Student: The target is a nucleotidyltransferase from Bacillota: MDNREISERINRFVESVIPEYNPEKIVLYGSYAKGTNNENSDIDIAIIVDEVKGSFLEKEARLYKIRRNIDSNIEPILIEKNSDRSGFLNHILSYGQILFSR

The starting nanobody, numbered sequentially like the target, is: QVQLVESGGGLVQPGGSLRLSCVDSRSTVEDSLANWYRQAPGKERELVAALLLFGAKYYADSVKGRFTISRDNAKNTVYLQMRDLKPEDTAVYYCNLNRGNDFSDNPWGQGTQVTVSS

Here is the predicted structure of the unmutated complex.
Amino acid sequence: MDNREISERINRFVESVIPEYNPEKIVLYGSYAKGTNNENSDIDIAIIVDEVKGSFLEKEARLYKIRRNIDSNIEPILIEKNSDRSGFLNHILSYGQILFSR
Amino acid sequence: QVQLVESGGGLVQPGGSLRLSCVDSRSTVEDSLANWYRQAPGKERELVAALLLFGAKYYADSVKGRFTISRDNAKNTVYLQMRDLKPEDTAVYYCNLNRGNDFSDNPWGQGTQVTVSS
């Protein structure tokens, strides 16, 4: 799958997520953001929201439902911007590619 | 101090067209994420259109098919082309040009008023 096909699939995922999650940012991270990816790599995407209302697990599971019709290599995670327990959010922002920022 | 300048608003009749412009004197629009928002009196500011990474475009359902966001790198300007304007499009329109590597709140510009009235 070439870069144009990957970009189109990433954009389709981002477009579907924006109205449902009203995210603060969406960030591409991991090997695709670093340029070290291969054909077996996950497409790591963080959906950063102000807060999650309701069940976090159900909201995160919904992201997998959205990707199902787009690309099964997309690995989404849901992050509340003020809940950075391990410093992971700051880490991915230090090198990640910002796909959308509100 | 970042200074966003929106322009191109005005009074138009229903069905009319306007093209809004957005310039940030302190940054280049090339490779920037770009958003257009609008705020009607008594309502919250809403996202209307966005330039996403890799050249994709997002539009709110209320404007899809009528509005087009674009970027002209040579003129360092982001545009919102609005066609088939309706009274419910009346609002102050704001742009946001961000790379978004942190959660800093950049100040909003003054915006540009769009009024759709017969």

Tutor: All the structures, and every gain, loss or tie, come from computation rather than measurement.

Student: What consequence does Leu53Gln have for binding?

Tutor: Predicted binding becomes stronger, so this becomes the working design. In CDR2, Gln53 keeps leucine's backbone hydrogen bonds to target Asn11 and Leu99. It gives up target Gln97, while the binder's Phe54 gains contact with Gln97 and Leu99. A polar, flexible side chain may let the loop settle better here.

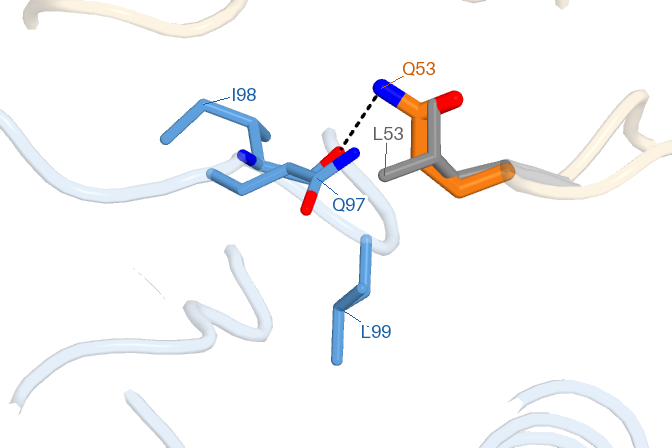
Leu53Gln by target Gln97, Ile98 and Leu99, with the old side chain gray, the new orange and the target blue. Throughout, dashed lines are the polar contacts of just the one model drawn; the text follows the consensus of the predictions, so the two can differ.

Student: How does Asp102Asn fare against the working design?

Tutor: About equally in the predictions, and it isn't kept. This CDR3 residue hydrogen-bonds to target Lys25 through its own backbone either way, so its charge seems dispensable.

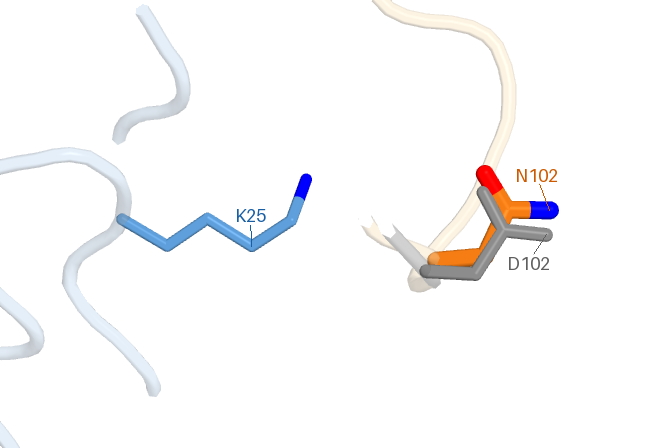
Asp102Asn beside target Lys25.

Student: What's the verdict on Phe54Leu+Asn101Gly?

Tutor: Very unfavourable in the model, and it is dropped. Binder Phe54 rests against target Ser7, Asn11, Gln97 and Leu99, while Asn101 in CDR3 grazes target Lys25, Leu93 and Ile98. The mutant can't be placed reliably, and neither change can be singled out.

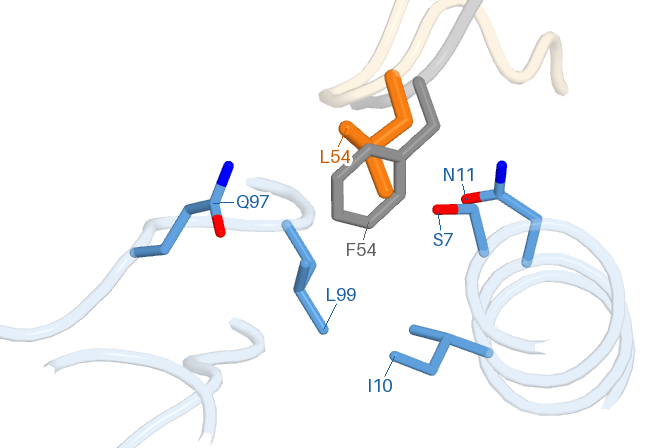
Phe54Leu overlaid on the earlier pose, near target Ser7, Ile10, Asn11 and Leu99.

Student: Is binding preserved, improved or reduced following Phe54His+Asn101Tyr?

Tutor: Greatly reduced, by prediction, with no dependable binding arrangement. Histidine may be too polar beside target Leu99, or tyrosine too bulky at binder position 101; the pair doesn't tell us which.

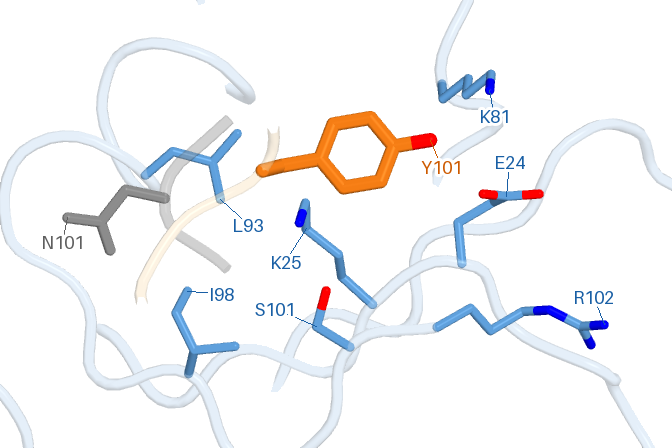
Asn101Tyr overlaid on the earlier pose, near target Lys25, Leu93 and Ile98.

Student: What does Leu33Tyr do to binding?

Tutor: Predicted binding becomes much weaker. Leu33 in CDR1 lies against the target strand at Ile98, Phe100 and Ser101. With tyrosine the placement becomes uncertain, perhaps because there is no room for a ring.

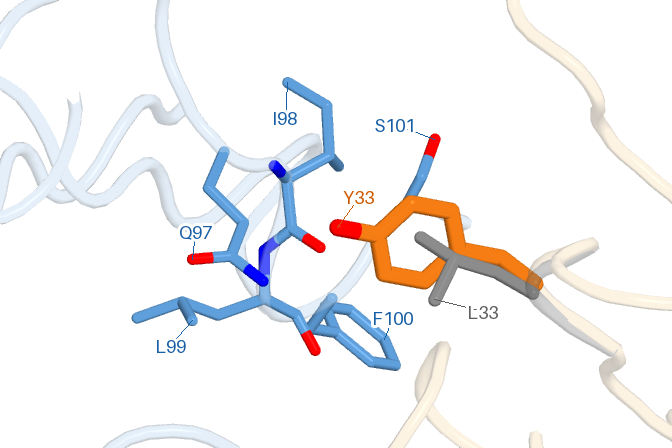
Leu33Tyr overlaid on the earlier pose, along target Gln97 to Ser101.

Student: How does Gly100Pro compare?

Tutor: Far worse, with no convincing complex predicted. Gly100 in CDR3 makes a backbone hydrogen bond to target Lys25. Proline restricts backbone angles and lacks an amide hydrogen, so it probably disturbs the loop shape behind that bond.

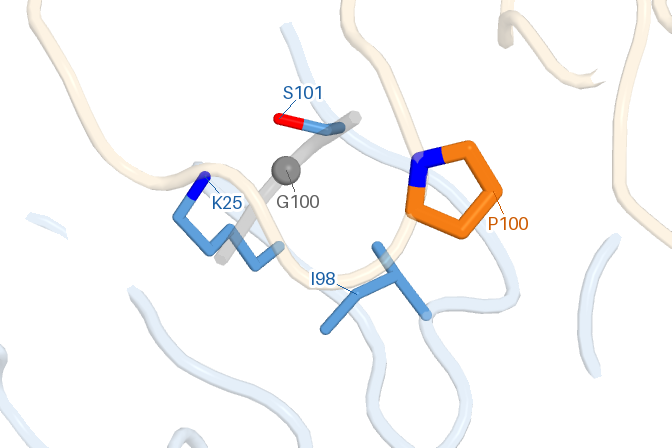
Gly100Pro overlaid on the earlier pose, near target Lys25, Ile98 and Ser101.

Student: And the verdict on Arg99Lys?

Tutor: Neutral in the model, so arginine stays. At this CDR3 position both side chains are long and positive, and both merely brush target Ile98.

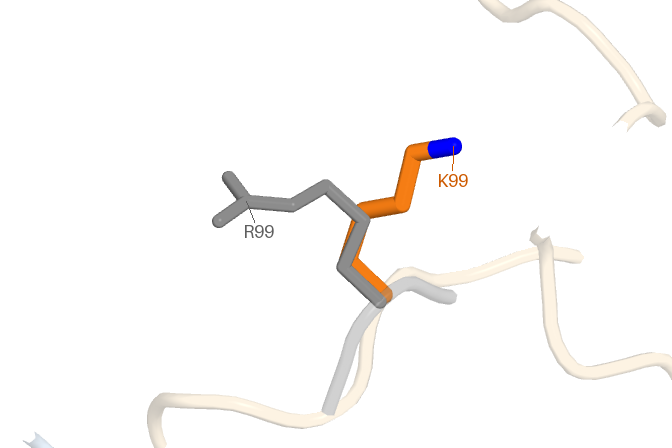
Arg99Lys, with no target residue close enough to draw.

Student: Does Tyr58Gln preserve, improve or reduce binding?

Tutor: It sharply reduces predicted binding. Tyr58 in CDR2 covers target Ile18 and Pro19, and the glutamine mutant finds no trustworthy position. Those nonpolar helix residues likely need a broad face, such as an aromatic ring.

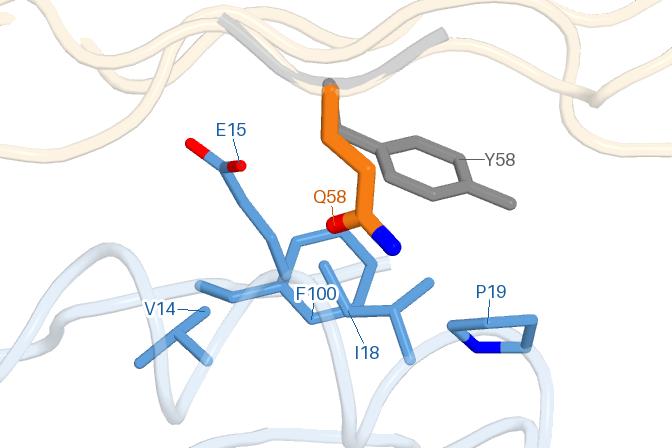
Tyr58Gln overlaid on the earlier pose, near target Ile18 and Pro19.

Student: What consequence does Asn98His+Asp102Glu have?

Tutor: Essentially none for predicted binding, so neither is adopted. In CDR3, Asn98 hydrogen-bonds to target Ser101; histidine bonds to that serine's backbone and also reaches target Arg102. Binder Glu102 keeps the backbone bond to Lys25. The polar links survive, which may explain the tie.

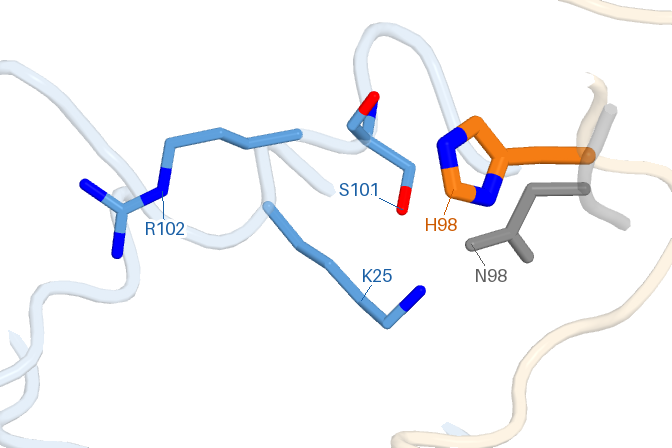
Asn98His near target Lys25, Ser101 and Arg102.

Student: How does Leu33Tyr+Arg99Leu fare?

Tutor: Far worse, and the model can't settle on a complex. Leu33Tyr alone does the same, presumably by crowding the target strand, so we learn little about losing binder Arg99 and its light contact with Ile98.

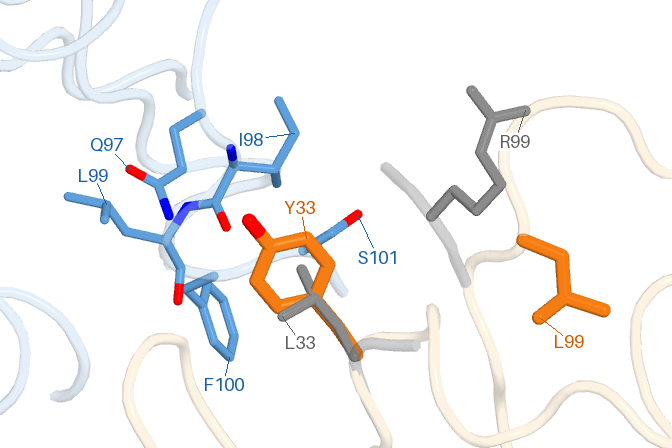
Leu33Tyr+Arg99Leu overlaid on the earlier pose, along target Gln97 to Ser101.

Student: What's the verdict on Phe54Leu+Ala56Gly?

Tutor: Favourable: predicted binding improves, and both join the working design. Leu54 keeps target Ser7 and Leu99, leaves Gln97, reaches Ile10 and takes over the backbone bond to Asn11 from binder Gln53, which now meets target Ile98. Ala56 rested on Asn11; glycine only skims it and Glu15.

Smaller residues may seat CDR2 better against the helix, though the credit can't be divided. This also casts suspicion on Asn101Gly in the earlier Phe54Leu mutant, unless leucine needs Gly56.

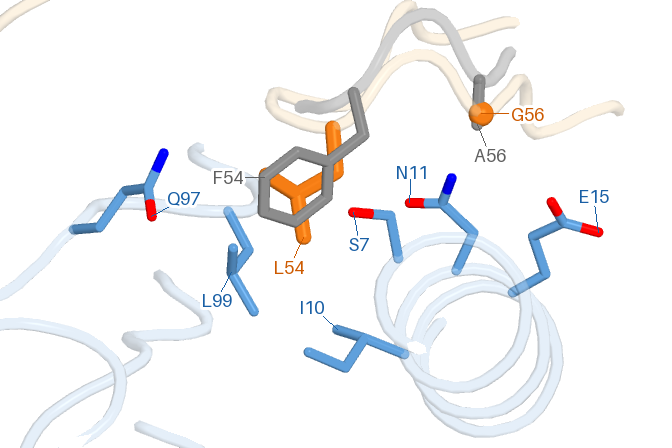
Phe54Leu+Ala56Gly near target Ser7, Ile10, Asn11, Glu15 and Leu99.

Student: Is binding preserved, improved or reduced following Gln53Ile+Asn98Arg?

Tutor: Strongly reduced in the predictions. Ile53 still touches target Leu99 but loses the backbone bond to it, along with the Gln97 and Ile98 contacts. Binder Arg98 loses asparagine's bond to target Ser101. CDR3 rearranges its contacts with target Ile98, and binder Asn101 loses a bond to Leu93's backbone. Either change could be responsible.

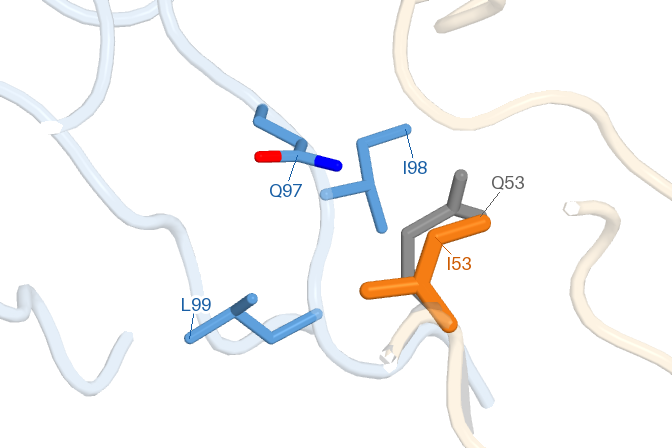
Gln53Ile beside target Gln97, Ile98 and Leu99.

Student: What effect does Leu33Ser+Leu52Lys have?

Tutor: Expected binding becomes much weaker, with no credible placement. Leu33 lines the target strand from Ile98 to Ser101, and Leu52 in CDR2 touches target Val14 and Phe100. Serine removes nonpolar surface, and lysine brings charge to a greasy patch; either could hurt.

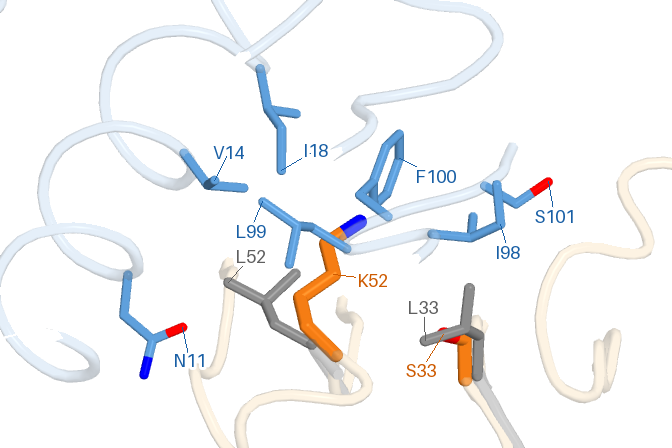
Leu33Ser+Leu52Lys overlaid on the earlier pose, near target Val14, Ile98 and Phe100.

Student: How does Asn35Phe+Asn98Ser compare with the working design?

Tutor: Far worse, and its predicted position is unreliable. Both binder asparagines hydrogen-bond to target Ser101, with Asn35 in CDR1 reaching its backbone. Phenylalanine's side chain can't make that bond and serine may be too short, but their effects aren't separated.

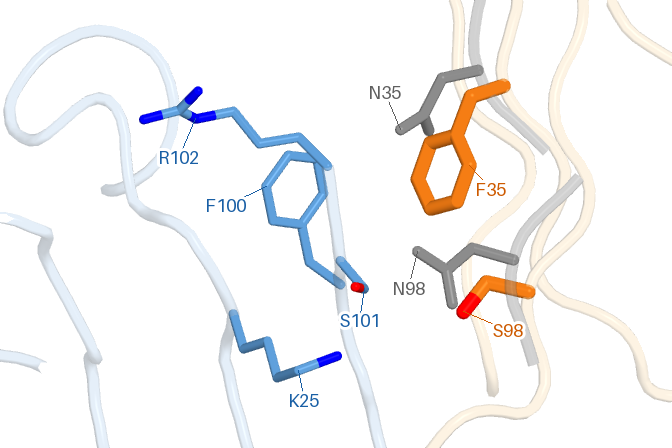
Asn35Phe+Asn98Ser near target Phe100, Ser101 and Arg102.

Student: What's the verdict on Glu30Ser?

Tutor: Favourable in the model, and it enters the working design. Neither residue at this CDR1 position keeps steady contact with the target, so the contacts don't explain the gain.

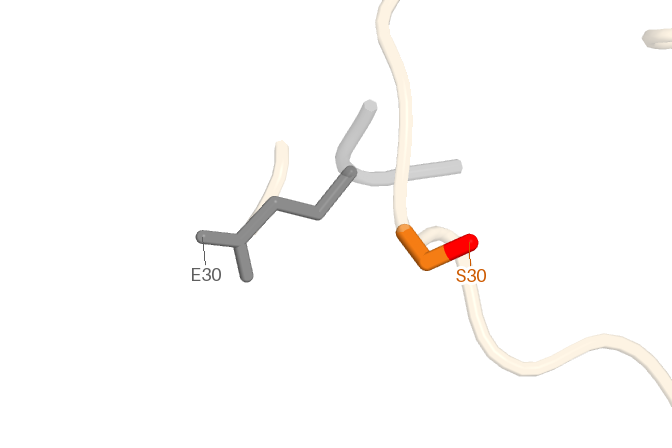
Glu30Ser with the old binder overlaid on the new pose, and no target residue close enough to draw.

Student: Does Phe103Leu preserve, improve or reduce binding?

Tutor: It reduces predicted binding. Phe103 in CDR3 nestles among target Glu24, Lys25, Ile48, Lys81, Leu89 and Leu93. Leucine keeps only Lys25 and Leu93, suggesting that it underfills the site.

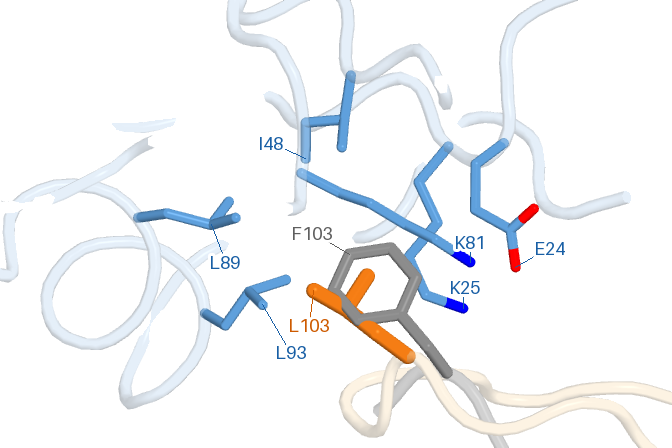
Phe103Leu among target Glu24, Lys25, Ile48, Lys81, Leu89 and Leu93.

Student: What consequence does Gln53Ile have alone?

Tutor: Predicted binding becomes much weaker, so Asn98Arg isn't needed for such a loss. Ile53 again lacks the backbone bond to target Leu99 and the Gln97 and Ile98 contacts. It takes the Asn11 bond from binder Leu54, which also loses target Ile10 and Leu99. Since leucine at 53 kept the Leu99 bond, isoleucine's branching next to the backbone is the likelier problem than its greasiness.

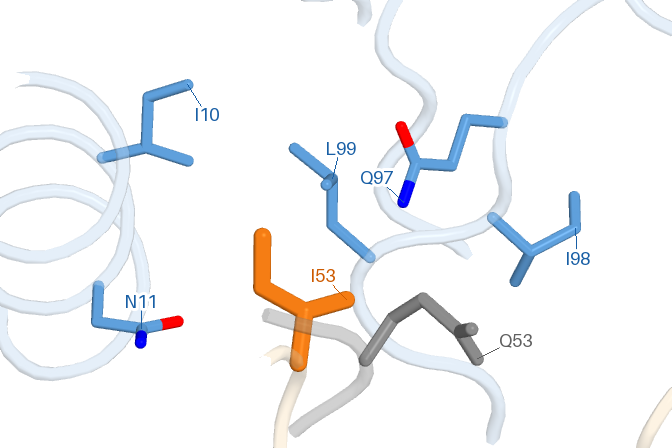
Gln53Ile near target Ile10, Asn11, Gln97, Ile98 and Leu99.

Student: How does Phe103Met fare?

Tutor: Worse, by prediction, so phenylalanine stays. Of the ring's partners, methionine retains only target Lys25. As with leucine, being nonpolar seems insufficient without the ring's breadth.

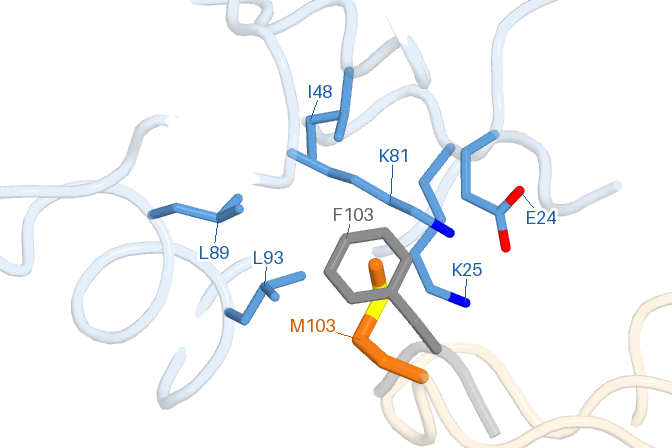
Phe103Met among target Glu24, Lys25, Ile48, Lys81, Leu89 and Leu93.

Student: And the verdict on Gly55Asn+Gly56His?

Tutor: Very unfavourable in the model, and it is discarded. Both CDR2 glycines skim target Asn11. His56 leans on it, while Asn55 makes no lasting contact. Binder Leu52 loses target Val14, and Gln53 loses Ile98 and its backbone bond to Leu99. Added bulk or lost flexibility may displace the loop, through either change.

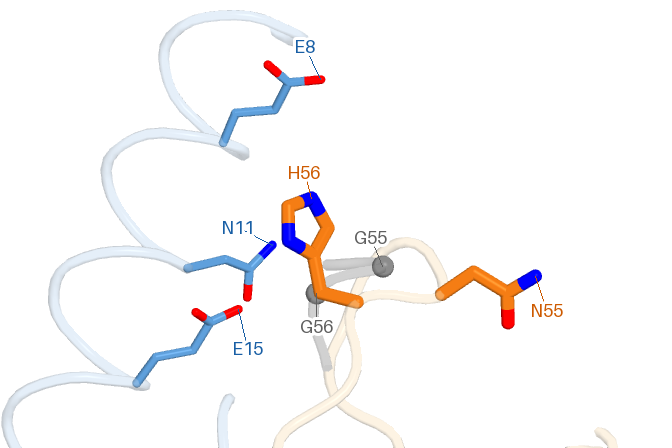
Gly55Asn+Gly56His near target Glu8, Asn11 and Glu15.

Student: Which design comes out best overall?

Tutor: The one carrying Glu30Ser+Leu53Gln+Phe54Leu+Ala56Gly. It is predicted to bind far better than the start, with a confidently modelled interface.

Its sequence is: QVQLVESGGGLVQPGGSLRLSCVDSRSTVSDSLANWYRQAPGKERELVAALLQLGGKYYADSVKGRFTISRDNAKNTVYLQMRDLKPEDTAVYYCNLNRGNDFSDNPWGQGTQVTVSS

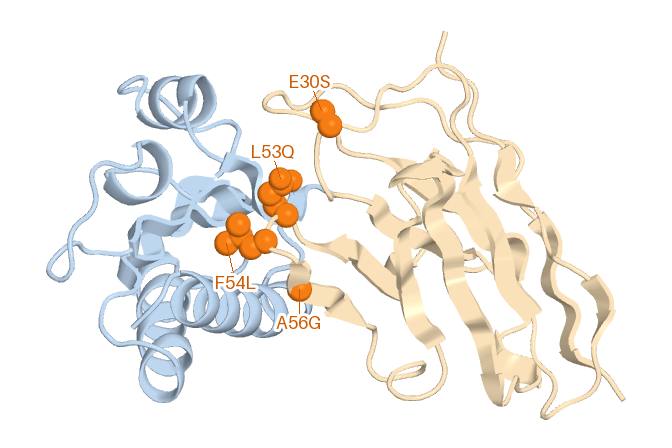
The final complex, with the target pale blue, the binder pale orange and the changed side chains as orange spheres.

Student: So what does this target want from a binder?

Tutor: The predictions favor a close fit along the target strand from Gln97 to Ser101. On the binder, that means glutamine at 53 with its backbone paired to Leu99, leucine at 33 against Ile98, and probably hydrogen-bonding side chains at 35 and 98 near Ser101.

Facing the target's Ser7 to Pro19 stretch, they favor nonpolar residues at binder positions 52 and 54, with Leu54 accompanied by Gly56, glycine at 55, and tyrosine at 58 over Ile18 and Pro19. In CDR3, they favor Gly100 bonding to target Lys25 and phenylalanine at 103 filling the site around Ile48, Leu89 and Leu93. Binder Asn101 looks worth keeping, position 102 tolerates similar polar residues, and 99 accepts lysine. Ser30 helps for unclear reasons.

In the binder, they argue against tyrosine at 33, isoleucine at 53, glutamine at 58, proline at 100, leucine or methionine at 103, and enlarging 55 and 56 together.